The target is a DUF1540 domain-containing protein from Eubacteriales. The site of interest combines short stretches of strand with several loops, one of them beside a pair of acidic side chains.

Target sequence: MCNMSSWNSGCGCGCGGTSFRPTTMTARVLEVQCCSLLVCDCDTCQQVQVNTDDACCYRVGDCLCIHYNGAMTNSLPPQISATCIHRR

The starting binder is a helical miniprotein of 89 residues: SRVERVIRMVKRLLRRMIEEGIHYANYVMGFVNRVEEMFRRGEYREAYELSERFQGRMEGNLRRHFTEERRRMVHMLFREIERMYREHQ

Folding the sequences together gives this model.
């Protein structure tokens, strides 16, 4: 899941019964910005801005699996806030 | 064909919404264009699978950005995509 080790959070979350279904987006990085990534969503071929503190860890062309809560803003491009990002 | 008519109706709705400043309609237009391309290539299963993923991602955003009437039109397209898949199995 998230590449931040669960060692600090004990994130196995022990509760197992939670029905959280984090939404995922498969996308390719188009541009690396200060605190965000501009990506192309593979499902819609549309640009999405992905807010993340880890933007500098990625490069143009990277293919990512992006976890977020499902909410997108009404903007151009729409924005999401990543909870976890995996390089594919 | 019926699916072509539904696609045209949904695209017309989305264009009006974009003119109104409902920018999320651009993102939905991207989905519709992908489905249309897949249908042109005969990729009915892929279109249905894309539609199912899109629905799962979209529900909250449709409620946020679309009126009930507009949501019904988008759901009409989801149903037509499923019908096309079932007809071409």
């Amino acid at each position: 899941m998230c590449n931040m080790s669960s060692w600090n959070s004990g994130c196995g979350c022990g509760c197992g019964g939670t029905s959280f279904r984090p939404t995922t987006m498969t996308a390719r990085v188009l541009e690396v910005q200060c605190c965000s990534l501009l990506v192309c969503d593979c499902d819609t071929c549309q640009q999405v801005q992905v807010n993340t503190d880890d933007a500098c860890c990625y490069r143009v062309g990277d293919c990512l699996c992006i976890h977020y809560n499902g909410a997108m803003t009404n903007s151009l491009p729409p924005q999401i806030s990543a909870t976890c990002i995996h390089r594919r | 064909s019926r699916v072509e008519r539904v696609i045209r109706m949904v695209k017309r709705l989305l264009r009006r919404m974009i003119e109104e400043g409902i920018h999320y309609a651009n993102y939905v237009m991207g989905f519709v264009n992908r489905v249309e391309e897949m249908f042109r290539r005969g990729e009915y299963r892929e279109a249905y699978e894309l539609s199912e993923r899109f629905q799962g991602r979209m529900e909250g955003n449709l409620r946020r950005h679309f009126t009930e009437e507009r949501r019904r039109m988008v759901h009409m397209l989801f149903r037509e995509i499923e019908r096309m898949y079932r007809e071409h199995q």

The binder's second and third helices face the target, mainly along Asp41 to Val48 and a loop running from Gly70 to Pro78. All structures and binding outcomes here come from a computational model, and none was measured. Each variant is built on, and compared with, the best design so far, called the template.

## Variant 1: R64Q

Binder Arg64, in helix 3, rests against target Ala71. Swapping it for glutamine gives a large predicted gain.

Gln64 lies against target Phe20 instead, as does binder Asn61, and the backbone of binder Gly56 gains a hydrogen bond to target Arg21. A shorter, uncharged side chain may let this target loop settle closer to the helix. This variant becomes the template.

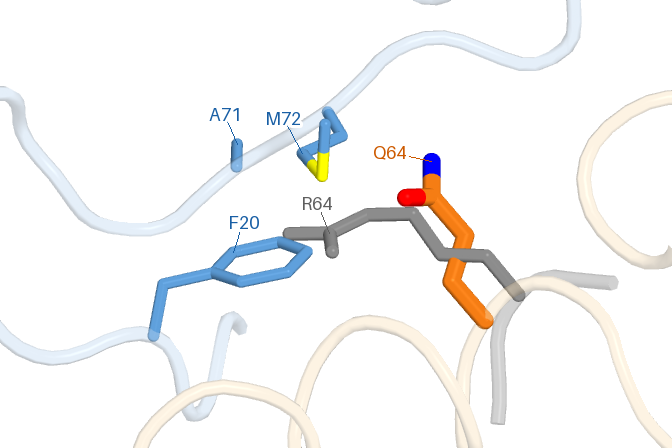
R64Q beside target Phe20, Ala71 and Met72, with the old side chain in gray, the new one in orange and target residues in blue. Dashes in these pictures mark polar contacts in a single prediction; a bond that most other predictions lack is treated as absent in the text.

## Variant 2: F39V/H65F

Binder Phe39, in helix 2, has no steady target contact, while His65, in helix 3, hydrogen-bonds to the backbone of target Met72 and touches target Asn74. With valine and phenylalanine in their places, the design is more likely to bind, by the model.

Val39 stays off the interface. Phe65 keeps the Asn74 contact without the hydrogen bond, and the recent packing against target Phe20 fades. The larger ring may suit the loop, but neither swap can be credited alone. Both enter the template.

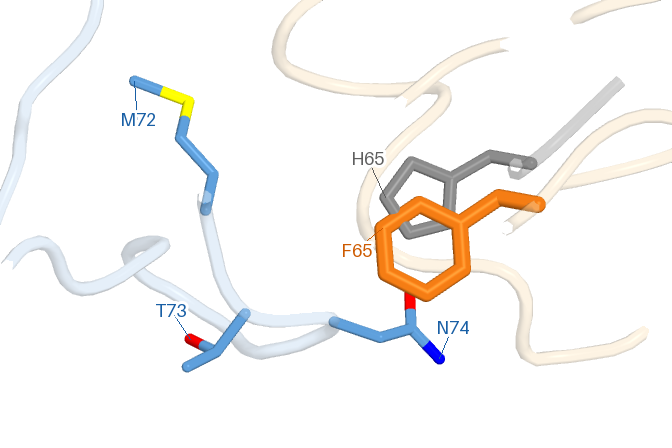
H65F with target Met72, Thr73 and Asn74.

## Variant 3: F31I/R63A

Binder Phe31, in helix 2, grazes target Thr44, and Arg63, in helix 3, grazes target Thr18 and Ser19. Changing them to isoleucine and alanine brings a large predicted loss.

Ile31 actually sits more firmly on Thr44, and Ala63 still brushes Thr18, so the contacts offer little explanation. Losing the aromatic ring could disturb the binder's own packing, though either swap may be responsible.

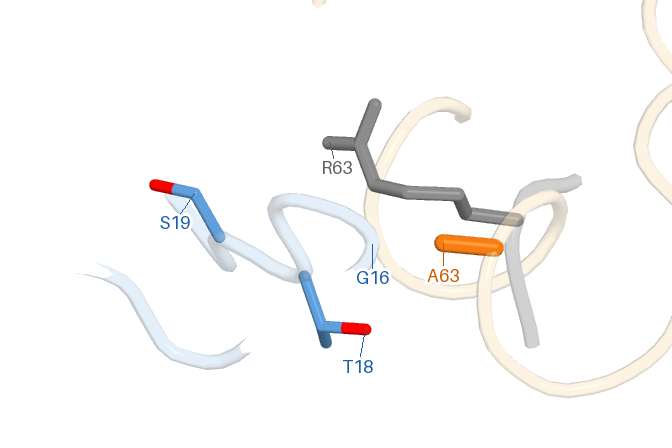
R63A near target Gly16, Thr18 and Ser19.

## Variant 4: G30Y

Gly30, in binder helix 2, lies just within reach of target Thr44 and Gln46. The predicted effect of a tyrosine here is strongly negative.

The new ring presses on both residues, while binder Tyr27 loses its contact with Thr44 and its hydrogen bond to target Asp41. The added bulk probably displaces this neighbor one helical turn away.

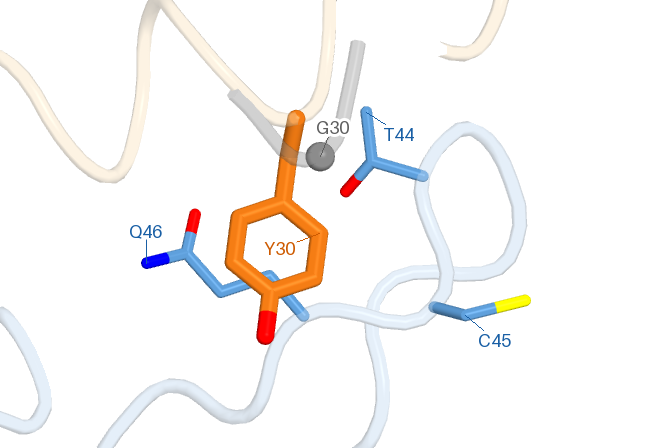
G30Y with target Thr44, Cys45 and Gln46.

## Variant 5: E59D

Binder Glu59, in helix 3, makes no lasting contact with the target. Shortening it to aspartate leaves the prediction about the same.

Asp59 keeps the charge and also stays clear of the target, which likely explains the indifference. The template keeps glutamate.

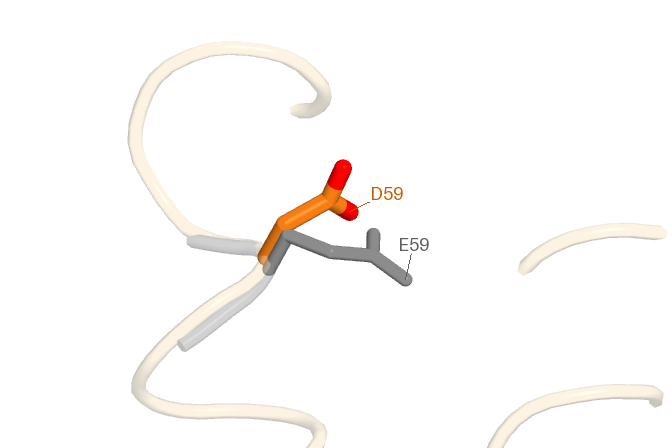
E59D, with no target residue close enough to draw.

## Variant 6: M58F

Next door, binder Met58 also lacks a steady partner on the target. Phenylalanine here makes no real difference to predicted binding.

Phe58 finds no partner either, but other contacts shift. Binder Tyr24 engages target Met72 to Asn74 more fully, while binder Tyr27, Arg34 and Arg57 each give something up. These changes may cancel, and the swap is not kept.

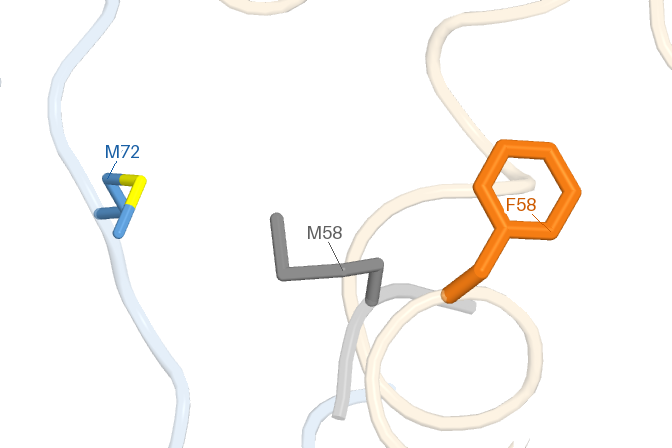
M58F near target Met72.

## Variant 7: N26M/F31L

In binder helix 2, Asn26 leans on target Leu76 and Phe31 skims target Thr44. Methionine and leucine at these positions make the design less likely to bind, by the model.

Both new residues keep much the same contacts. Farther away, binder Arg57 trades its salt bridge with target Asp41 for hydrogen bonds to target Thr23 and Thr24. Phe31 has again been replaced in a losing variant, which suggests its ring matters, but it is never changed alone.

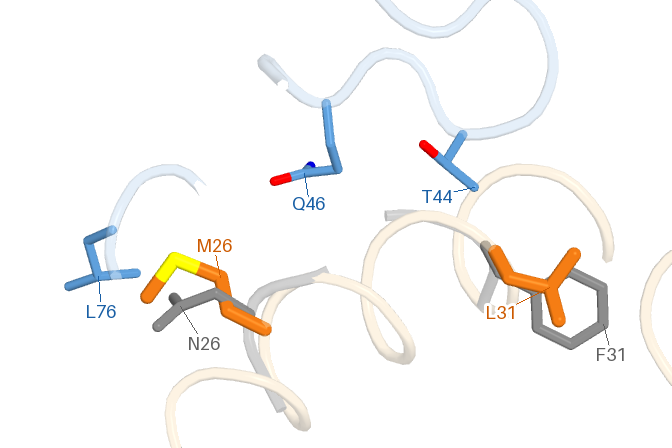
N26M/F31L with target Thr44, Gln46 and Leu76.

## Variant 8: L50V

Leu50, in binder helix 3, sits against target Asp43. Trimming it to valine produces a predicted loss.

Val50 still reaches Asp43, but binder Arg34 loses its hydrogen bond to that residue's backbone and its contact with target Thr44. Valine is shorter and less comfortable in a helix, so it may support this corner less well.

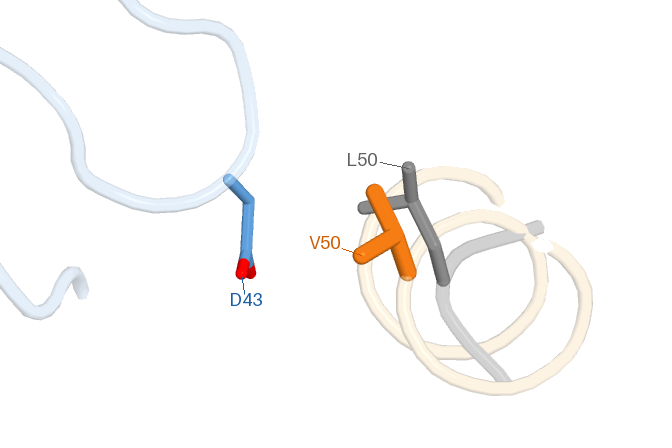
L50V beside target Asp43.

## Variant 9: R34S

Binder Arg34 reaches from helix 2 to hydrogen-bond with the backbone of target Cys42 and Asp43, and lies along Thr44 and Cys45. The predicted effect of serine here is neutral.

Ser34 retains only the bond to Asp43, and binder Asn61 regains contact with target Phe20. Arginine's wider reach apparently adds little: a residue with many contacts is not always essential. The template is unchanged.

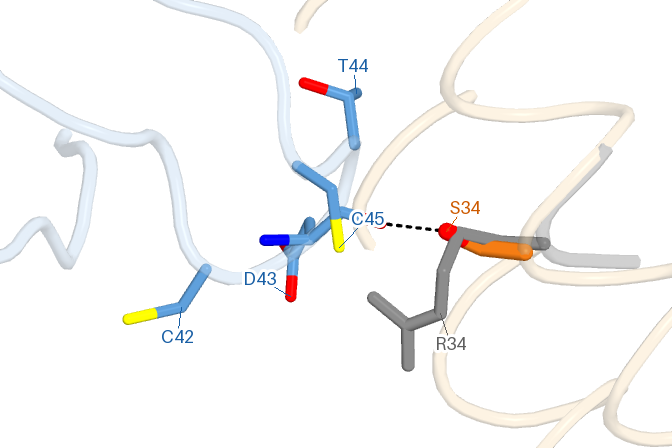
R34S with target Cys42, Asp43, Thr44 and Cys45.

## Variant 10: G60A

Gly60, in binder helix 3, lightly touches target Ser19 and Phe20. Alanine adds only a methyl group, and the result is a predicted loss.

Ala60 no longer meets those residues and just brushes target Gly70. Alanine usually stabilizes a helix relative to glycine, but here the target loop may need the room that glycine leaves.

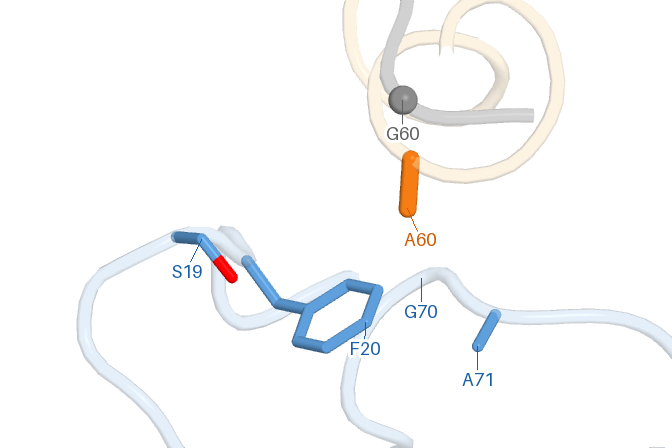
G60A among target Ser19, Phe20, Gly70 and Ala71.

## Variant 11: R53I

Binder Arg53, in helix 3, forms a salt bridge with target Asp43. With isoleucine instead, the model finds the design far less likely to bind.

Ile53 has no steady target contact, and binder Tyr27 slips off target Gln46 and Val48. New contacts elsewhere do not make up for this. The likeliest cause is the missing positive charge beside the acidic patch.

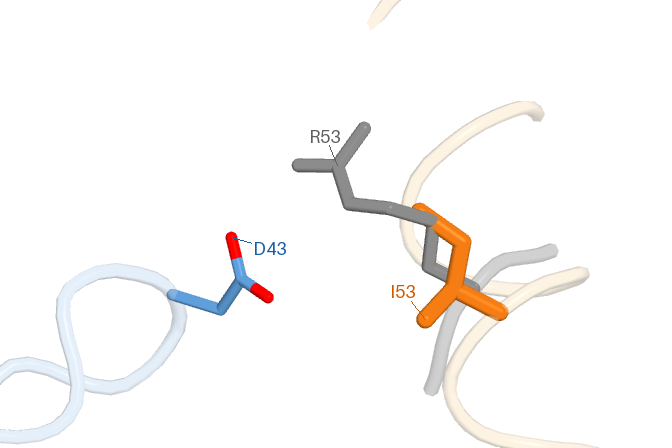
R53I beside target Asp43.

## Variant 12: Q64E

In the current template, binder Gln64 only skims target Phe20 and Met72. Turning it into glutamate yields neither a predicted gain nor a loss.

Glu64 still grazes Phe20. Since neutral and negative side chains fare alike, the earlier gain here may owe more to removing arginine than to any special property of glutamine. Gln64 stays.

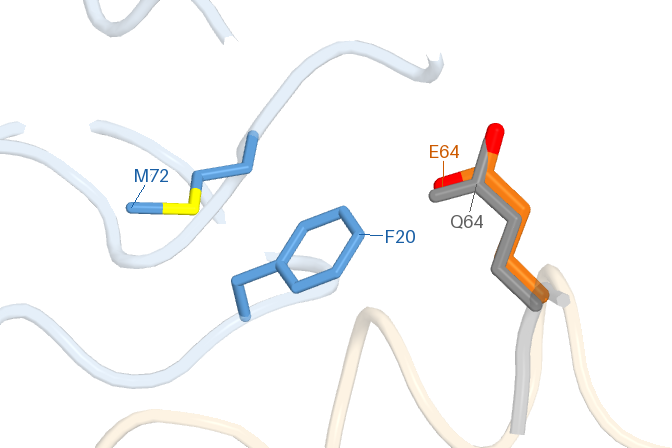
Q64E near target Phe20 and Met72.

## Variant 13: H23N

His23, in binder helix 2, lies across target Asn74, Ser75 and Leu76, and its backbone hydrogen-bonds to Asn74. An asparagine version is about as likely to bind, by the model.

Asn23 keeps that bond, adds another to the backbone of Asn74 and lets go of Ser75. This looks like an even trade, and histidine remains in the template.

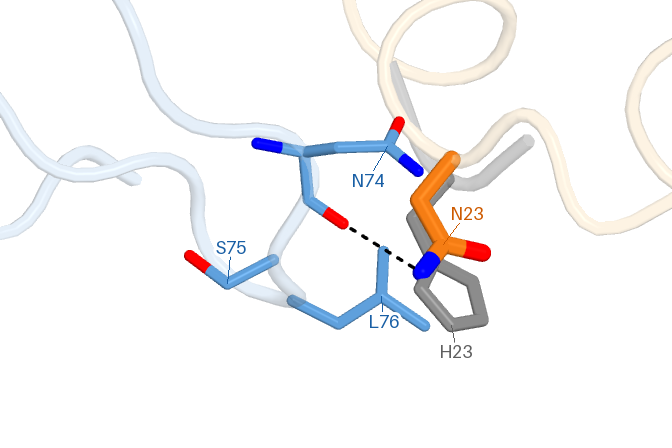
H23N with target Asn74, Ser75 and Leu76.

## Variant 14: F54M

Binder Phe54, in helix 3, rests on target Thr44. Swapping it for methionine has a positive predicted effect.

Met54 covers the same threonine. Binder Arg57 exchanges its contact with target Thr23 for a hydrogen bond to the backbone of Thr24, while binder Gly21 and Tyr27 release target Asn74 and Val48, respectively. A flexible chain may fit against Thr44 more easily than a rigid ring. The swap joins the template.

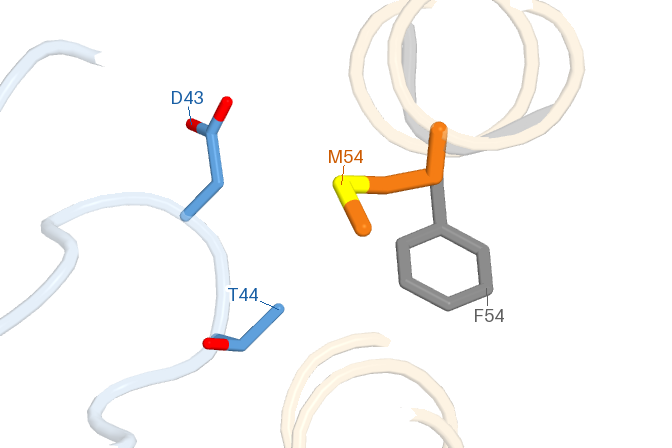
F54M beside target Asp43 and Thr44.

## Variant 15: Y27D

Tyr27, in binder helix 2, hydrogen-bonds to target Asp41 and nestles among target Thr44, Gln46 and Met72. Aspartate in its place causes a large predicted loss.

Asp27 scarcely reaches Thr44 and Gln46, and binder Asn26, Arg34 and Arg57 lose contacts too. The swap probably leaves a gap while bringing negative charge toward an already acidic surface.

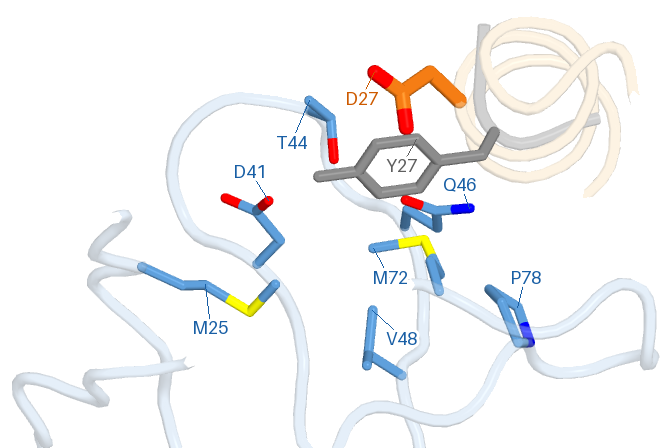
Y27D with surrounding target residues, including Asp41, Thr44, Gln46 and Met72.

## Variant 16: G60A/H75R

Binder Gly60, which grazes target Ser19 and Phe20, becomes alanine, and His75, in binder helix 4 with no steady target contact, becomes arginine. Together their predicted effect is negative.

Neither new residue holds on to the target. The loss resembles that of G60A alone, so alanine could account for it, with no sign of rescue by Arg75.

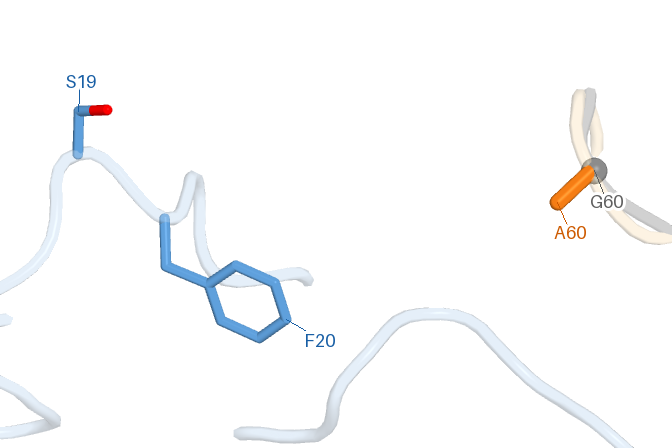
G60A near target Ser19 and Phe20.

## Variant 17: N26D/G60A

Here the same swap at binder Gly60 is paired with aspartate in place of binder Asn26, which touches target Leu76. By the model, this design is much less likely to bind.

Asp26 keeps that contact, and its backbone gains a hydrogen bond to target Gln46. Ala60 has no steady partner, and binder Arg57 and Phe65 lose their links to target Thr24 and Thr73, respectively. The drop exceeds those of the other G60A variants, suggesting an added cost for negative charge at position 26.

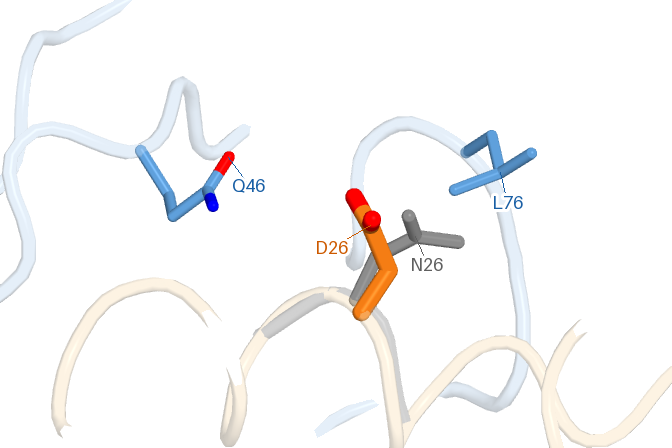
N26D with target Gln46 and Leu76.

## Variant 18: R34Y

Binder Arg34 spans target Cys42 to Cys45, bonding to the backbone there. Replacing it with tyrosine leads to a predicted loss.

Tyr34 merely leans on target Asp43, without hydrogen bonds. Serine kept a backbone bond and was tolerated, so this position may need that bond, or may lack room for a stiff ring.

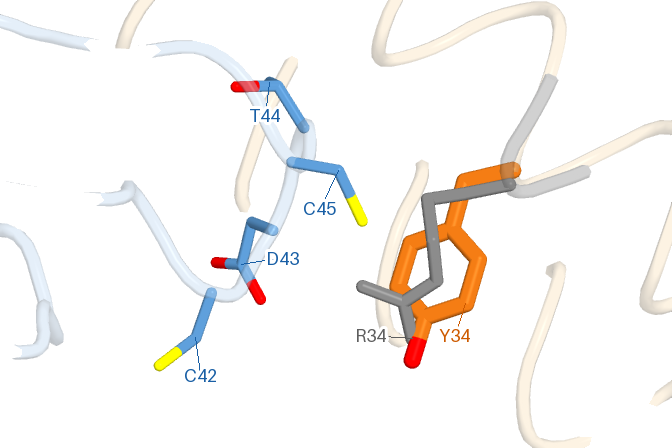
R34Y with target Cys42, Asp43, Thr44 and Cys45.

## Variant 19: N61I

Asn61, in binder helix 3, touches target Met72 and hydrogen-bonds to its backbone. Isoleucine, similar in size but nonpolar, has a strongly negative predicted effect.

Ile61 still touches Met72 but cannot make the bond, and binder Phe65 comes away from target Thr73. Covering a polar backbone group without offering it a partner is a plausible cause.

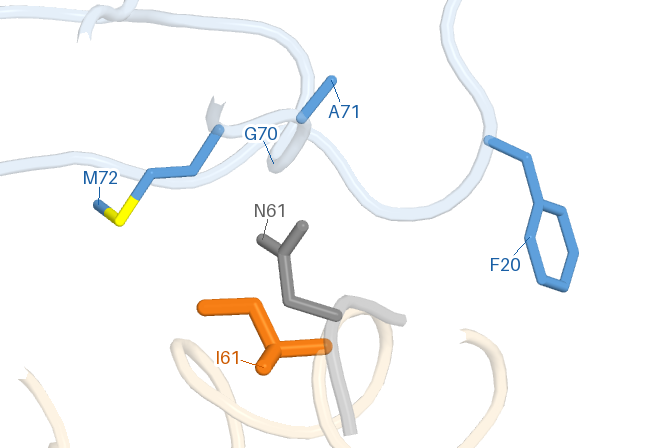
N61I among target Phe20, Gly70, Ala71 and Met72.

## The final design and what the target wants

The best design is variant 14, which carries F39V/F54M/R64Q/H65F: SRVERVIRMVKRLLRRMIEEGIHYANYVMGFVNRVEEMVRRGEYREAYELSERMQGRMEGNLRQFFTEERRRMVHMLFREIERMYREHQ

It shows a large predicted gain over the start, and its interface is modelled with confidence.

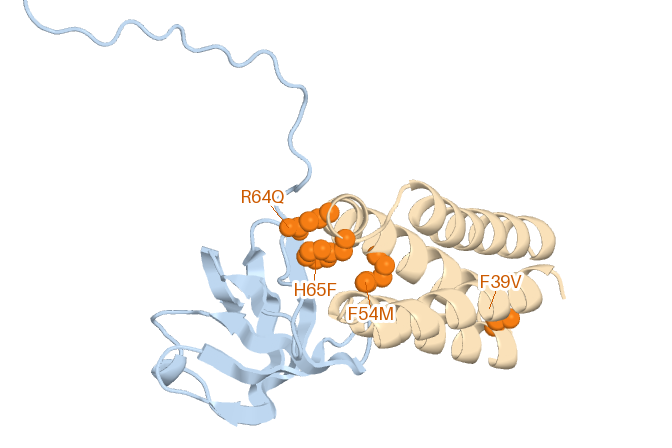
The final complex, with the target in pale blue, the binder in pale orange and side chains that differ from the start as orange spheres.

The predictions favor a binder that complements both the target's acidic patch and the exposed backbone of its Met72 loop. At the patch, binder Tyr27 supplies a ring and a hydrogen bond to target Asp41, and binder Arg53 pairs with target Asp43. Binder Arg57 bridges both aspartates, though it is never swapped. At the loop, binder position 61 appears to need a hydrogen-bonding side chain such as asparagine.

Around these anchors, the model prefers methionine to phenylalanine at binder position 54, leucine to valine at 50, and glutamine or glutamate to arginine at 64. Val39 and Phe65 are favored as a pair. Position 34 accepts arginine or serine, and positions 23, 58 and 59 tolerate the swaps tried.

The predictions argue against replacing binder Tyr27 with an acid, making Arg53 or Asn61 nonpolar, putting tyrosine at 30 or 34, or adding even a methyl group at Gly60. Replacing Phe31 or placing an acid at 26 also looks unfavorable, though that evidence comes only from paired swaps.